# Mutating a nanobody against a bacterial plasmid stabilization system protein

The target is a bacterial plasmid stabilization system protein.

Target sequence: MIVEFRKSFEKDLSKIKDETILQRIQKVIEEVENAENIGELSNIKKLKTDGDYYRIRVGDYRIGLKISDNIFVFIRALPRKDIYRYFP

Starting nanobody (VHH), numbered sequentially rather than by an antibody scheme: QVQLVESGGGLVQPGGSLRLSCAASGFTISDYLMTWVRQAPGKGPEWIATIYPRGNTAYDDSTKGRFTISRDNAKNTLYLQMTSLKPEDTALYYCAKVEDEDPDDPLAEIEYRGPGTQVTVSS

This is the structural model for those sequences.
């Protein structure tokens, strides 16, 4: 799968100090890149609101992303208590 | 102290309209997923609609197009506008504060709910 990163995602990552969470997020990105379809991904769910918005659970963090033209666009990486204030 | 208090229910004829209100205190509703749920006698709870902090909405298919979730952040109040009401809409309606989202089970992450307001659709 083709992946893209918004600047907001990169900024969110730069604020994470927990290396274990960063390594897990990196592994999730690799899993998305290597997957042939969304069904191969664990802990991903589509949001019920309009749009092709998804979230991936990484411990206490949530990754917000959108699928557009077969491209996975990583938008946010925030604690679960914060993600829905800024995503979708 | 968190409180949710629903109002605006009552007896209405089929085809009628009703607006439910949910007054919240002890937290800011625009910071959380807020949800309407209904429960008819002898049935399990049924998710109706959710509003996200940024204003996106989601609806159950059975009421989509007839029911509209909204809020007034200045009044810290959630609303459900109901139109084209049917006898099948008869239920206890309550609002809920939701901490996280589970798209496969929207009811699973309810942190707090109100006592509800009764809606009865009958000729």
């Amino acid at each position: 799968m083709i992946v893209e990163f918004r600047k907001s995602f990169e900024k969110d990552l730069s604020k994470i100090k927990d290396e274990t969470i960063l390594q897990r997020i990196q592994k999730v990105i690799e899993e998305v890149e290597n997957a042939e379809n969304i069904g191969e991904l664990s802990n991903i769910k589509k949001l019920k609101t309009d749009g092709d918005y998804y979230r991936i659970r990484v411990g206490d963090y949530r990754i917000g992303l959108k699928i557009s033209d077969n491209i996975f666009v990583f938008i946010r990486a925030l604690p679960r208590k914060d993600i829905y204030r800024y995503f979708p | 102290q968190v409180q949710l208090v629903e109002s605006g229910g009552g007896l209405v004829q089929p085809g009628g309209s009703l607006r439910l209100s949910c007054a919240a205190s002890g937290f800011t509703i625009s910071d959380y997923l807020m949800t309407w749920v209904r429960q008819a006698p002898g049935k399990g709870p049924e998710w109706i609609a959710t509003i996200y902090p940024r204003g996106n909405t989601a609806y159950d298919d059975s009421t989509k197009g007839r029911f509209t979730i909204s809020r007034d952040n200045a009044k810290n109040t959630l609303y459900l506008q109901m139109t084209s009401l049917k006898p099948e809409d008869t239920a206890l309606y309550y609002c809920a504060k939701v901490e996280d989202e589970d798209p496969d089970d929207p009811l699973a992450e309810i942190e707090y709910r109100g006592p509800g307001t009764q809606v009865t659709v009958s000729s």

Every structure and every judgment of binding here comes from computation, not from experiment.

## 1. Ala58 to Gly

Mutating Ala58 to Gly in the binder's CDR2 leaves predicted binding about the same, and the starting design remains the incumbent. The alanine rests against target Lys48, whereas glycine only grazes Lys48 and Thr49. Nearby, binder Thr57 gains a backbone hydrogen bond with target Asp50, which may offset the missing methyl group.

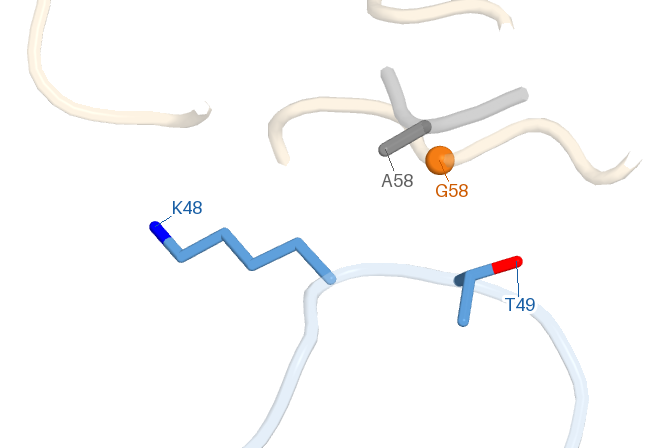
Ala58 to Gly beside target Lys48 and Thr49, with the old side chain in gray, the new in orange and target residues in blue. In every panel, a dashed line is a polar contact in that particular model; some don't hold up in repeat predictions, and the text doesn't count them.

## 2. Arg54 to Gly

The CDR2 mutation Arg54 to Gly is predicted to diminish binding and is dropped. The arginine lies against target Arg85, Tyr86 and Phe87 and hydrogen-bonds to the backbone of Pro88. The glycine candidate cannot be placed reliably on the target. Lost side-chain packing and a more flexible loop are both plausible causes.

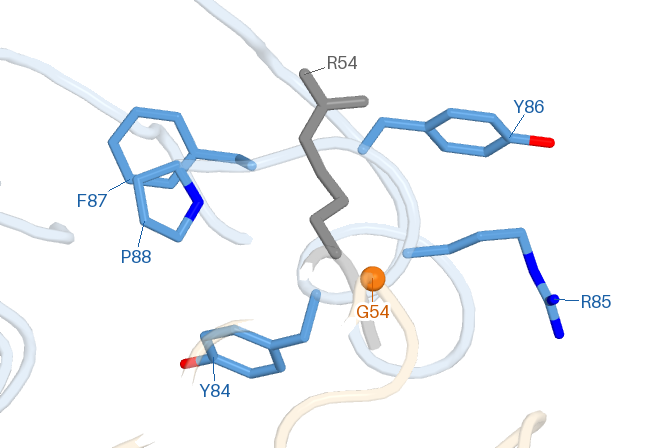
Arg54 to Gly, with the target segment from Tyr84 to Pro88.

## 3. Arg54 to Leu, Asp100 to Gly, Glu101 to Met

Combining Arg54 to Leu in CDR2 with Asp100 to Gly and Glu101 to Met in CDR3 gives a much poorer predicted binder. In the incumbent, which stays, Arg54 holds the target's C-terminal end, Asp100 forms a salt bridge with target Arg62, and Glu101 meets target Arg55 and Tyr84. No dependable model of the new complex emerges, and the loss cannot be assigned to any one mutation.

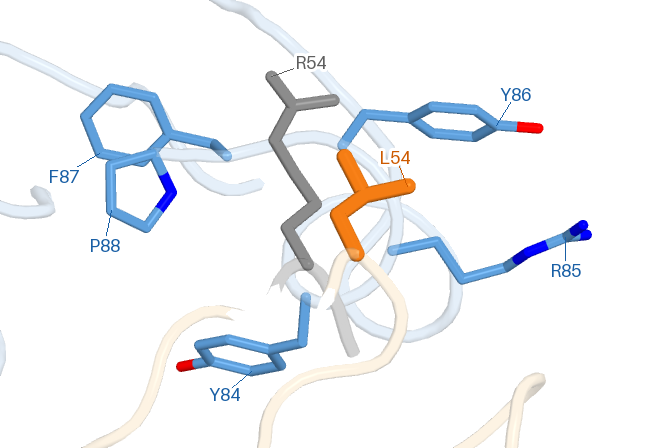
Arg54 to Leu near target Arg85, Tyr86, Phe87 and Pro88.

## 4. Tyr32 to Ser, Arg54 to Gln, Pro103 to Asp

With one mutation in each CDR, Tyr32 to Ser, Arg54 to Gln and Pro103 to Asp, predicted binding is essentially unchanged and the incumbent stands. Binder position 32 has no stable contact in either form. Gln54 still leans on target Tyr86 and hydrogen-bonds to the backbone of Arg85, suggesting that position 54 can do without a positive charge. Asp103 gives up the proline's packing along target Lys45 to Leu47, perhaps balanced by new contacts from binder Asp100 to target Arg55 and Tyr84.

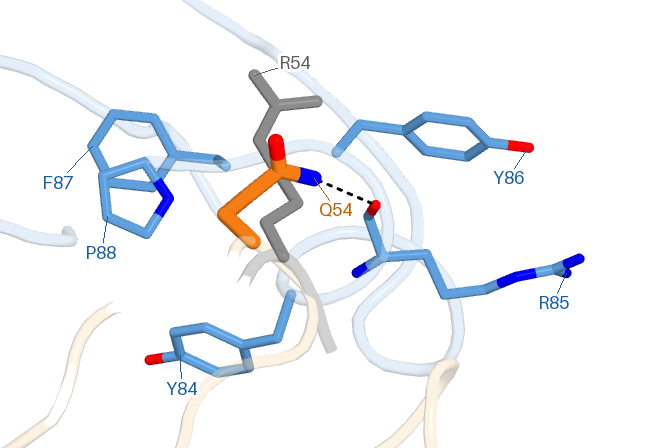
Arg54 to Gln alongside target residues Tyr84 through Pro88.

## 5. Asp100 to Ser

In CDR3, Asp100 to Ser is predicted to boost binding, and this candidate becomes the incumbent. The aspartate's salt bridge with target Arg62 gives way to a hydrogen bond from serine to the backbone of target Arg80. Binder Asn56 also settles against target Pro88, although some other contacts lapse. A small hydroxyl side chain may simply fit here better than a carboxylate, which is costly to strip of water even near arginines.

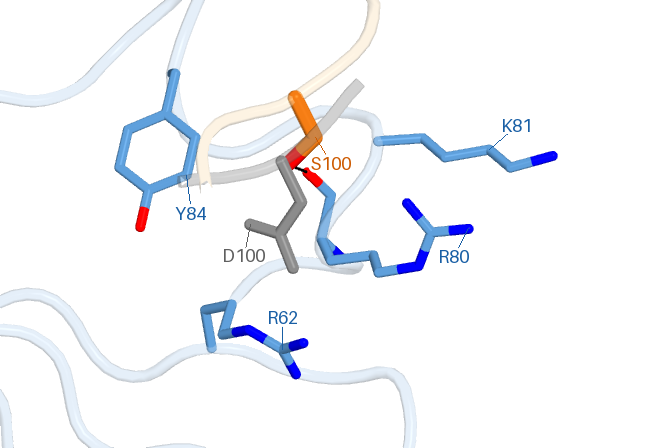
Asp100 to Ser among target Arg62, Arg80, Lys81 and Tyr84.

## 6. Pro53 to Trp, Glu101 to Ser, Asp104 to Trp

Together, Pro53 to Trp in CDR2 and Glu101 to Ser and Asp104 to Trp in CDR3 are predicted to diminish binding sharply, so none is kept. In the incumbent, Pro53 sits against target Tyr84 and Arg85, Glu101 also touches Tyr84, and Asp104 pairs with target Lys45. The candidate's binding geometry is uncertain. Two bulky indole rings could crowd the interface, but their effects are not separated from the serine's.

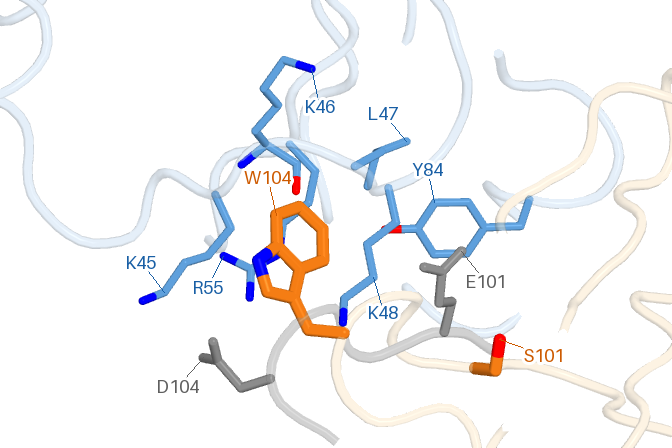
Asp104 to Trp and Glu101 to Ser, laid onto the earlier design's pose, with target Lys45 to Lys48, Arg55 and Tyr84.

## 7. Asp104 to Glu

Lengthening a CDR3 acid, Asp104 to Glu, makes little difference to predicted binding and is not adopted. Glutamate still lies against target Lys45 but no longer forms the salt bridge. That charge pair therefore seems to contribute little, as is common for salt bridges exposed to water.

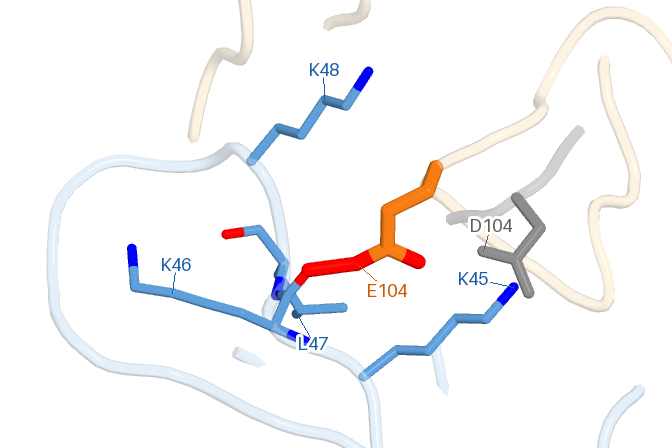
Asp104 to Glu next to target Lys45, Lys46, Leu47 and Lys48.

## 8. Tyr52 to Leu

The candidate carrying Tyr52 to Leu in CDR2 is a poorer predicted binder, so the tyrosine stays. Its ring spans target Tyr84 and Pro88, while leucine reaches only Tyr84. The backbone of binder Thr57 also loses its hydrogen bond to target Thr49. Although binder Glu101 gains contacts with target Arg80 and Tyr84, a broad aromatic side chain appears to fill this site better than a branched aliphatic one.

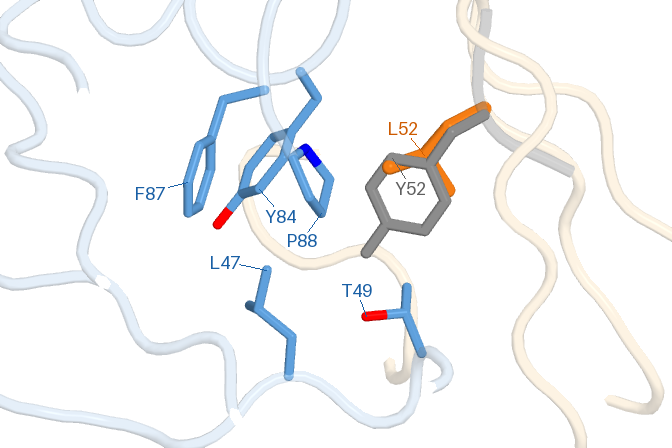
Tyr52 to Leu amid target Leu47, Thr49, Tyr84, Phe87 and Pro88.

## 9. Ala58 to Asn

Changing Ala58 to Asn in CDR2 is predicted to diminish binding greatly, and the incumbent is retained. Its alanine methyl group tucks against target Lys48 and Thr49. The asparagine candidate yields no trustworthy pose, but the earlier tolerance of glycine suggests a tight spot with little room for a larger, polar group.

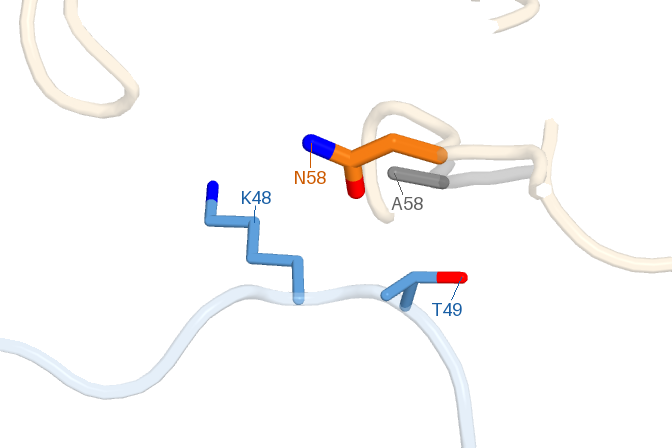
Ala58 to Asn facing target Lys48 and Thr49.

## 10. Pro103 to Ser

Pro103 to Ser, in CDR3, produces a better predicted binder that takes over as incumbent. The proline rests on target Lys45 and the serine scarcely reaches it, so the residue's own contacts do not explain the gain. Around it, binder Ser100 now meets target Tyr84, the backbone of binder Glu101 hydrogen-bonds to target Lys45, and binder Asp104 lets go of that lysine. Removing the proline ring may free the loop to settle more favorably.

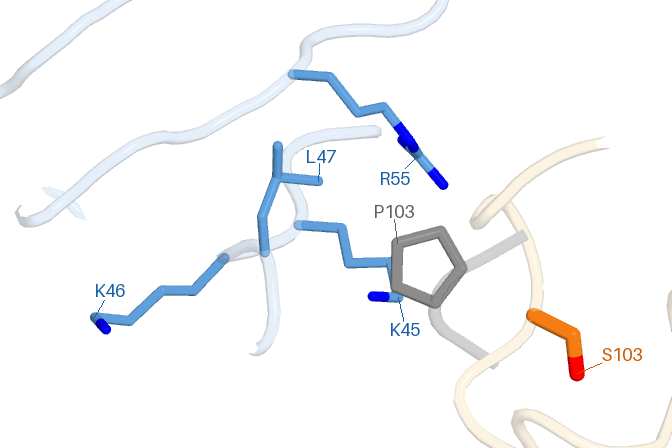
Pro103 to Ser, with target Lys45, Lys46, Leu47 and Arg55.

## 11. Arg54 to Ser, Asp102 to Leu, Asp104 to Gly

A candidate with Arg54 to Ser in CDR2 plus Asp102 to Leu and Asp104 to Gly in CDR3 is a far poorer predicted binder and is set aside. In the incumbent, Arg54 contacts target Tyr86 and Pro88, Asp104 only skims the surface, and Asp102 forms salt bridges with target Arg55, Arg62 and Arg80. Leucine cannot balance those charges, which makes it a likely contributor, though with three mutations and no reliable pose the cause remains open.

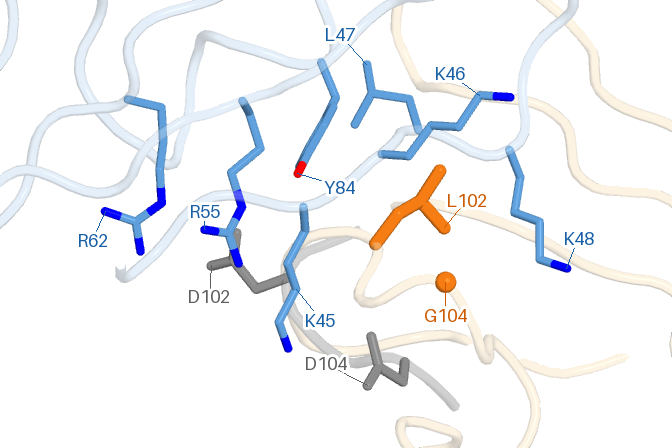
Asp102 to Leu and Asp104 to Gly near target Lys45 to Lys48, Arg55, Arg62 and Tyr84.

## 12. Leu33 to Phe, Glu99 to Lys, Ser100 to Asp

Leu33 to Phe in CDR1, joined by Glu99 to Lys and Ser100 to Asp in CDR3, is predicted to diminish binding severely, and the incumbent holds. Either side chain at binder position 33 touches target Tyr84. Lys99 loses the glutamate's salt bridge with target Arg80, while Asp100 forms one in place of the serine's hydrogen bond and no longer lies on Tyr84. Reversing a charge beside a basic surface and undoing the earlier serine mutation could both be costly.

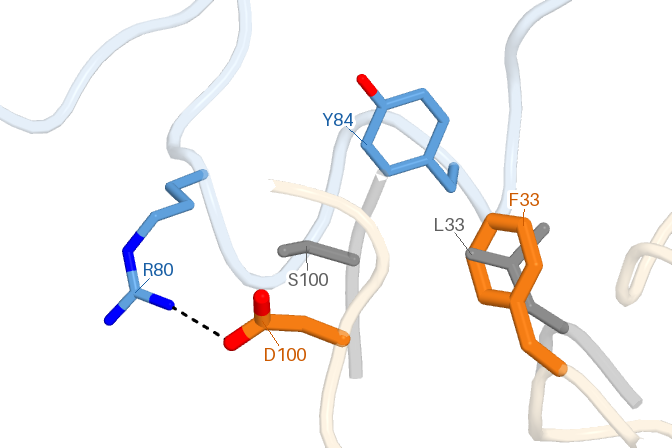
Ser100 to Asp and Leu33 to Phe beside target Arg80 and Tyr84.

## 13. Ala58 to Gly, Val98 to Leu, Glu101 to Met

The combination of Ala58 to Gly in CDR2 with Val98 to Leu and Glu101 to Met in CDR3 is predicted to boost binding, and all three pass into the new incumbent. Met101 gives up the glutamate's polar contacts with target Lys45 and Lys48 but keeps packing against Lys48 and Tyr84, a role suited to a flexible nonpolar chain. Binder position 98 has no persistent contact before or after.

Gly58 only brushes target Lys48 and Thr49, while new hydrogen bonds join binder Tyr52 to the Lys48 backbone and binder Asn56 to target Asp50. Glycine alone was neutral in the starting design, and no single mutation can be credited here.

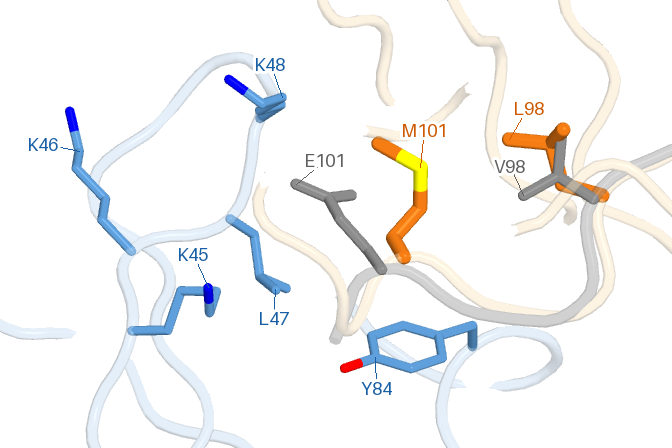
Glu101 to Met and Val98 to Leu, with target Lys45 to Lys48 and Tyr84.

## 14. Asn56 to Ser, Ser100 to Thr, Asp104 to Asn

Introducing Asn56 to Ser in CDR2 with Ser100 to Thr and Asp104 to Asn in CDR3 makes a poorer predicted binder, which is discarded. The shorter Ser56 loses the asparagine's hydrogen bonds to the backbone and side chain of target Asp50, and Thr100 makes only glancing contact with target Tyr84. Asn104 gains a hydrogen bond to the backbone of target Lys46. The loosened hold on Asp50 may matter most, even though binder Lys64 now pairs with it, but that effect is not isolated.

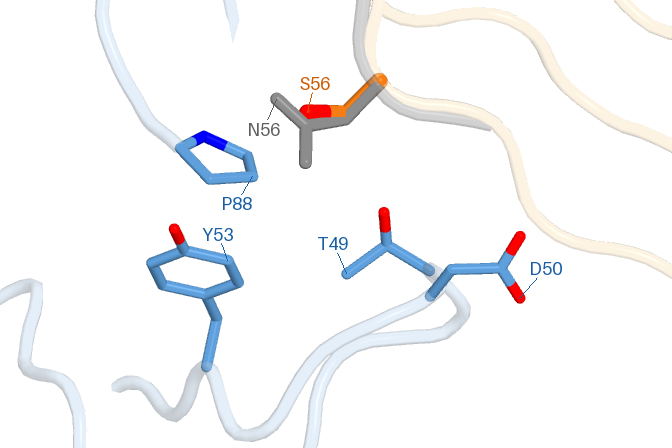
Asn56 to Ser near target Thr49, Asp50, Tyr53 and Pro88.

## 15. Ala108 to Leu

The CDR3 mutation Ala108 to Leu is predicted neither to boost nor to diminish binding appreciably, and alanine is kept. Neither residue makes lasting contact with the target, so the added hydrophobic surface presumably has nothing to engage.

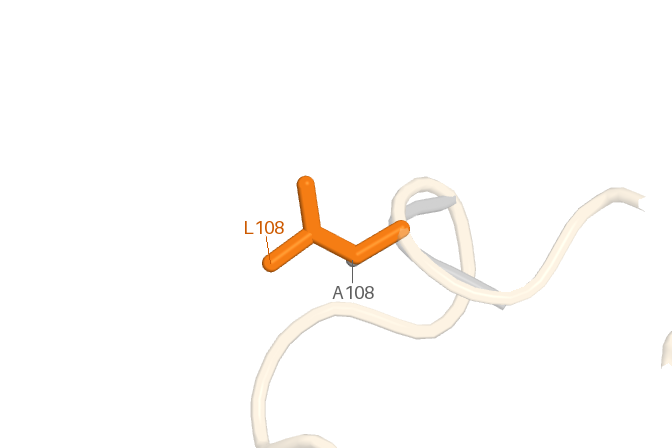
Ala108 to Leu, with no target residue close enough to be drawn.

## 16. Arg54 to Leu

On its own, Arg54 to Leu in CDR2 gives a comparable predicted binder, leaving the incumbent in place. Leucine preserves the packing against target Tyr86 but cannot hydrogen-bond to the Pro88 backbone. Read alongside the glycine and glutamine candidates, this suggests that the body of the side chain matters more than its charged tip.

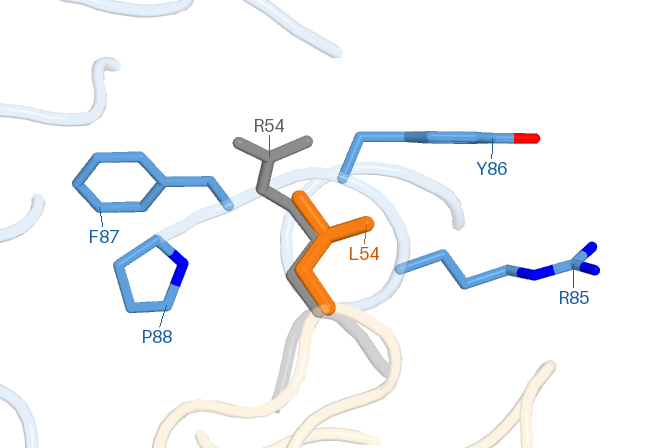
Arg54 to Leu beside target Arg85, Tyr86, Phe87 and Pro88.

## 17. Tyr52 to Trp

Enlarging the CDR2 aromatic, Tyr52 to Trp, leaves predicted binding roughly level and is not carried forward. Tryptophan keeps contact with target Thr49 and Pro88, adds Leu47 and Tyr84, and hydrogen-bonds to Thr49 instead of the Lys48 backbone. Meanwhile, binder Asn56 and Thr57 lose hydrogen bonds to target Asp50. The wider packing and the disturbed polar network may cancel out.

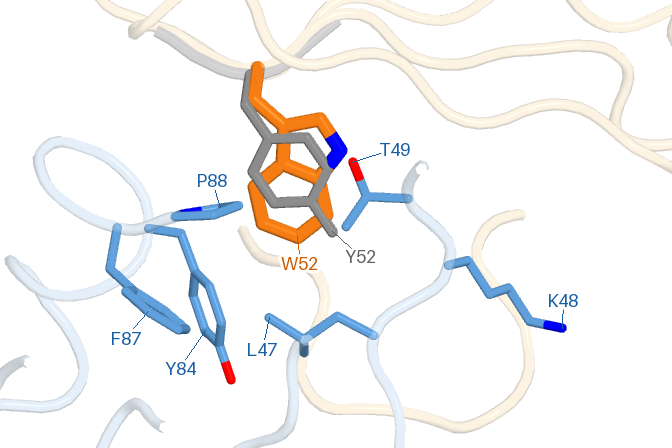
Tyr52 to Trp among target Leu47, Lys48, Thr49, Tyr84, Phe87 and Pro88.

## 18. Asp102 to Tyr

Asp102 to Tyr in CDR3 is predicted to diminish binding by a wide margin and is rejected. The aspartate forms salt bridges with target Arg55, Arg62 and Arg80, hydrogen-bonds to Tyr84, and uses its backbone to engage Lys45 and Arg55. Tyrosine merely rests on Arg80. A compact carboxylate appears to suit this arginine cluster in a way that a large neutral ring cannot.

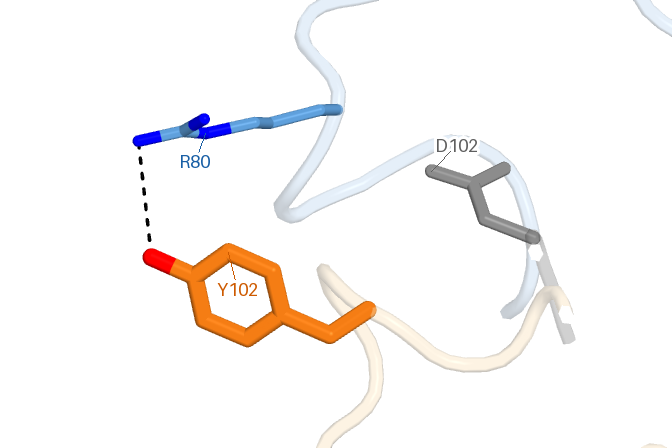
Asp102 to Tyr beside target Arg80, with the old binder laid onto the new pose.

## The final design and what the target favors

The best design overall is candidate 13, a far better predicted binder than the starting nanobody, with a confidently modelled interface. It carries Ala58 to Gly, Val98 to Leu, Asp100 to Ser, Glu101 to Met and Pro103 to Ser.

Final sequence: QVQLVESGGGLVQPGGSLRLSCAASGFTISDYLMTWVRQAPGKGPEWIATIYPRGNTGYDDSTKGRFTISRDNAKNTLYLQMTSLKPEDTALYYCAKLESMDSDDPLAEIEYRGPGTQVTVSS

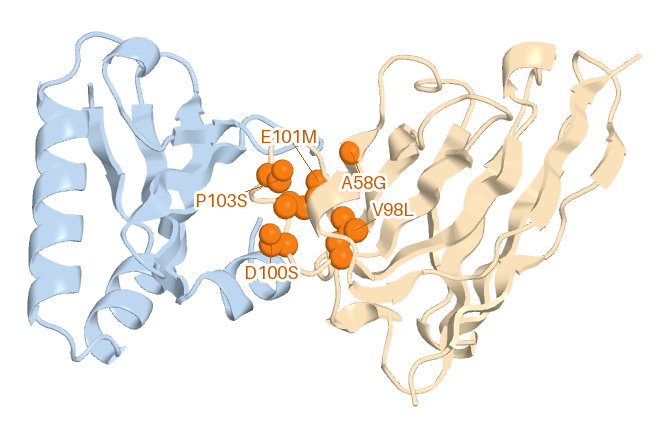
The whole final complex, with the target in pale blue, the binder in pale orange and side chains that differ from the start as orange spheres.

The predictions favor a well-placed acid at binder position 102, facing target Arg55, Arg62 and Arg80. Negative charge is not needed throughout CDR3: serine is preferred to aspartate at 100, methionine serves at 101, and the salt bridge from 104 appears dispensable. Serine is also favored over proline at 103, perhaps because it lets the loop adjust. Binder Leu33, Pro53, Ser100 and Met101 gather around target Tyr84, while binder Trp47, Met101 and Pro106 lie against target Lys48, and binder Asp31 pairs with target Arg85.

In CDR2, the models favor an aromatic residue at 52 that reaches target Pro88, and enough side chain at 54 to meet target Tyr86, whether charged or not. Position 58 is best kept to alanine or glycine. Asparagine at 56 supplies hydrogen bonds to target Asp50, although it is never tested alone.

The clearest choices to avoid, on these predictions, are a bulky neutral residue at 102, asparagine at 58, glycine at 54 and leucine at 52. Lysine at 99 and tryptophan at 53 or 104 also warrant caution, though the evidence against them comes only from combined mutations.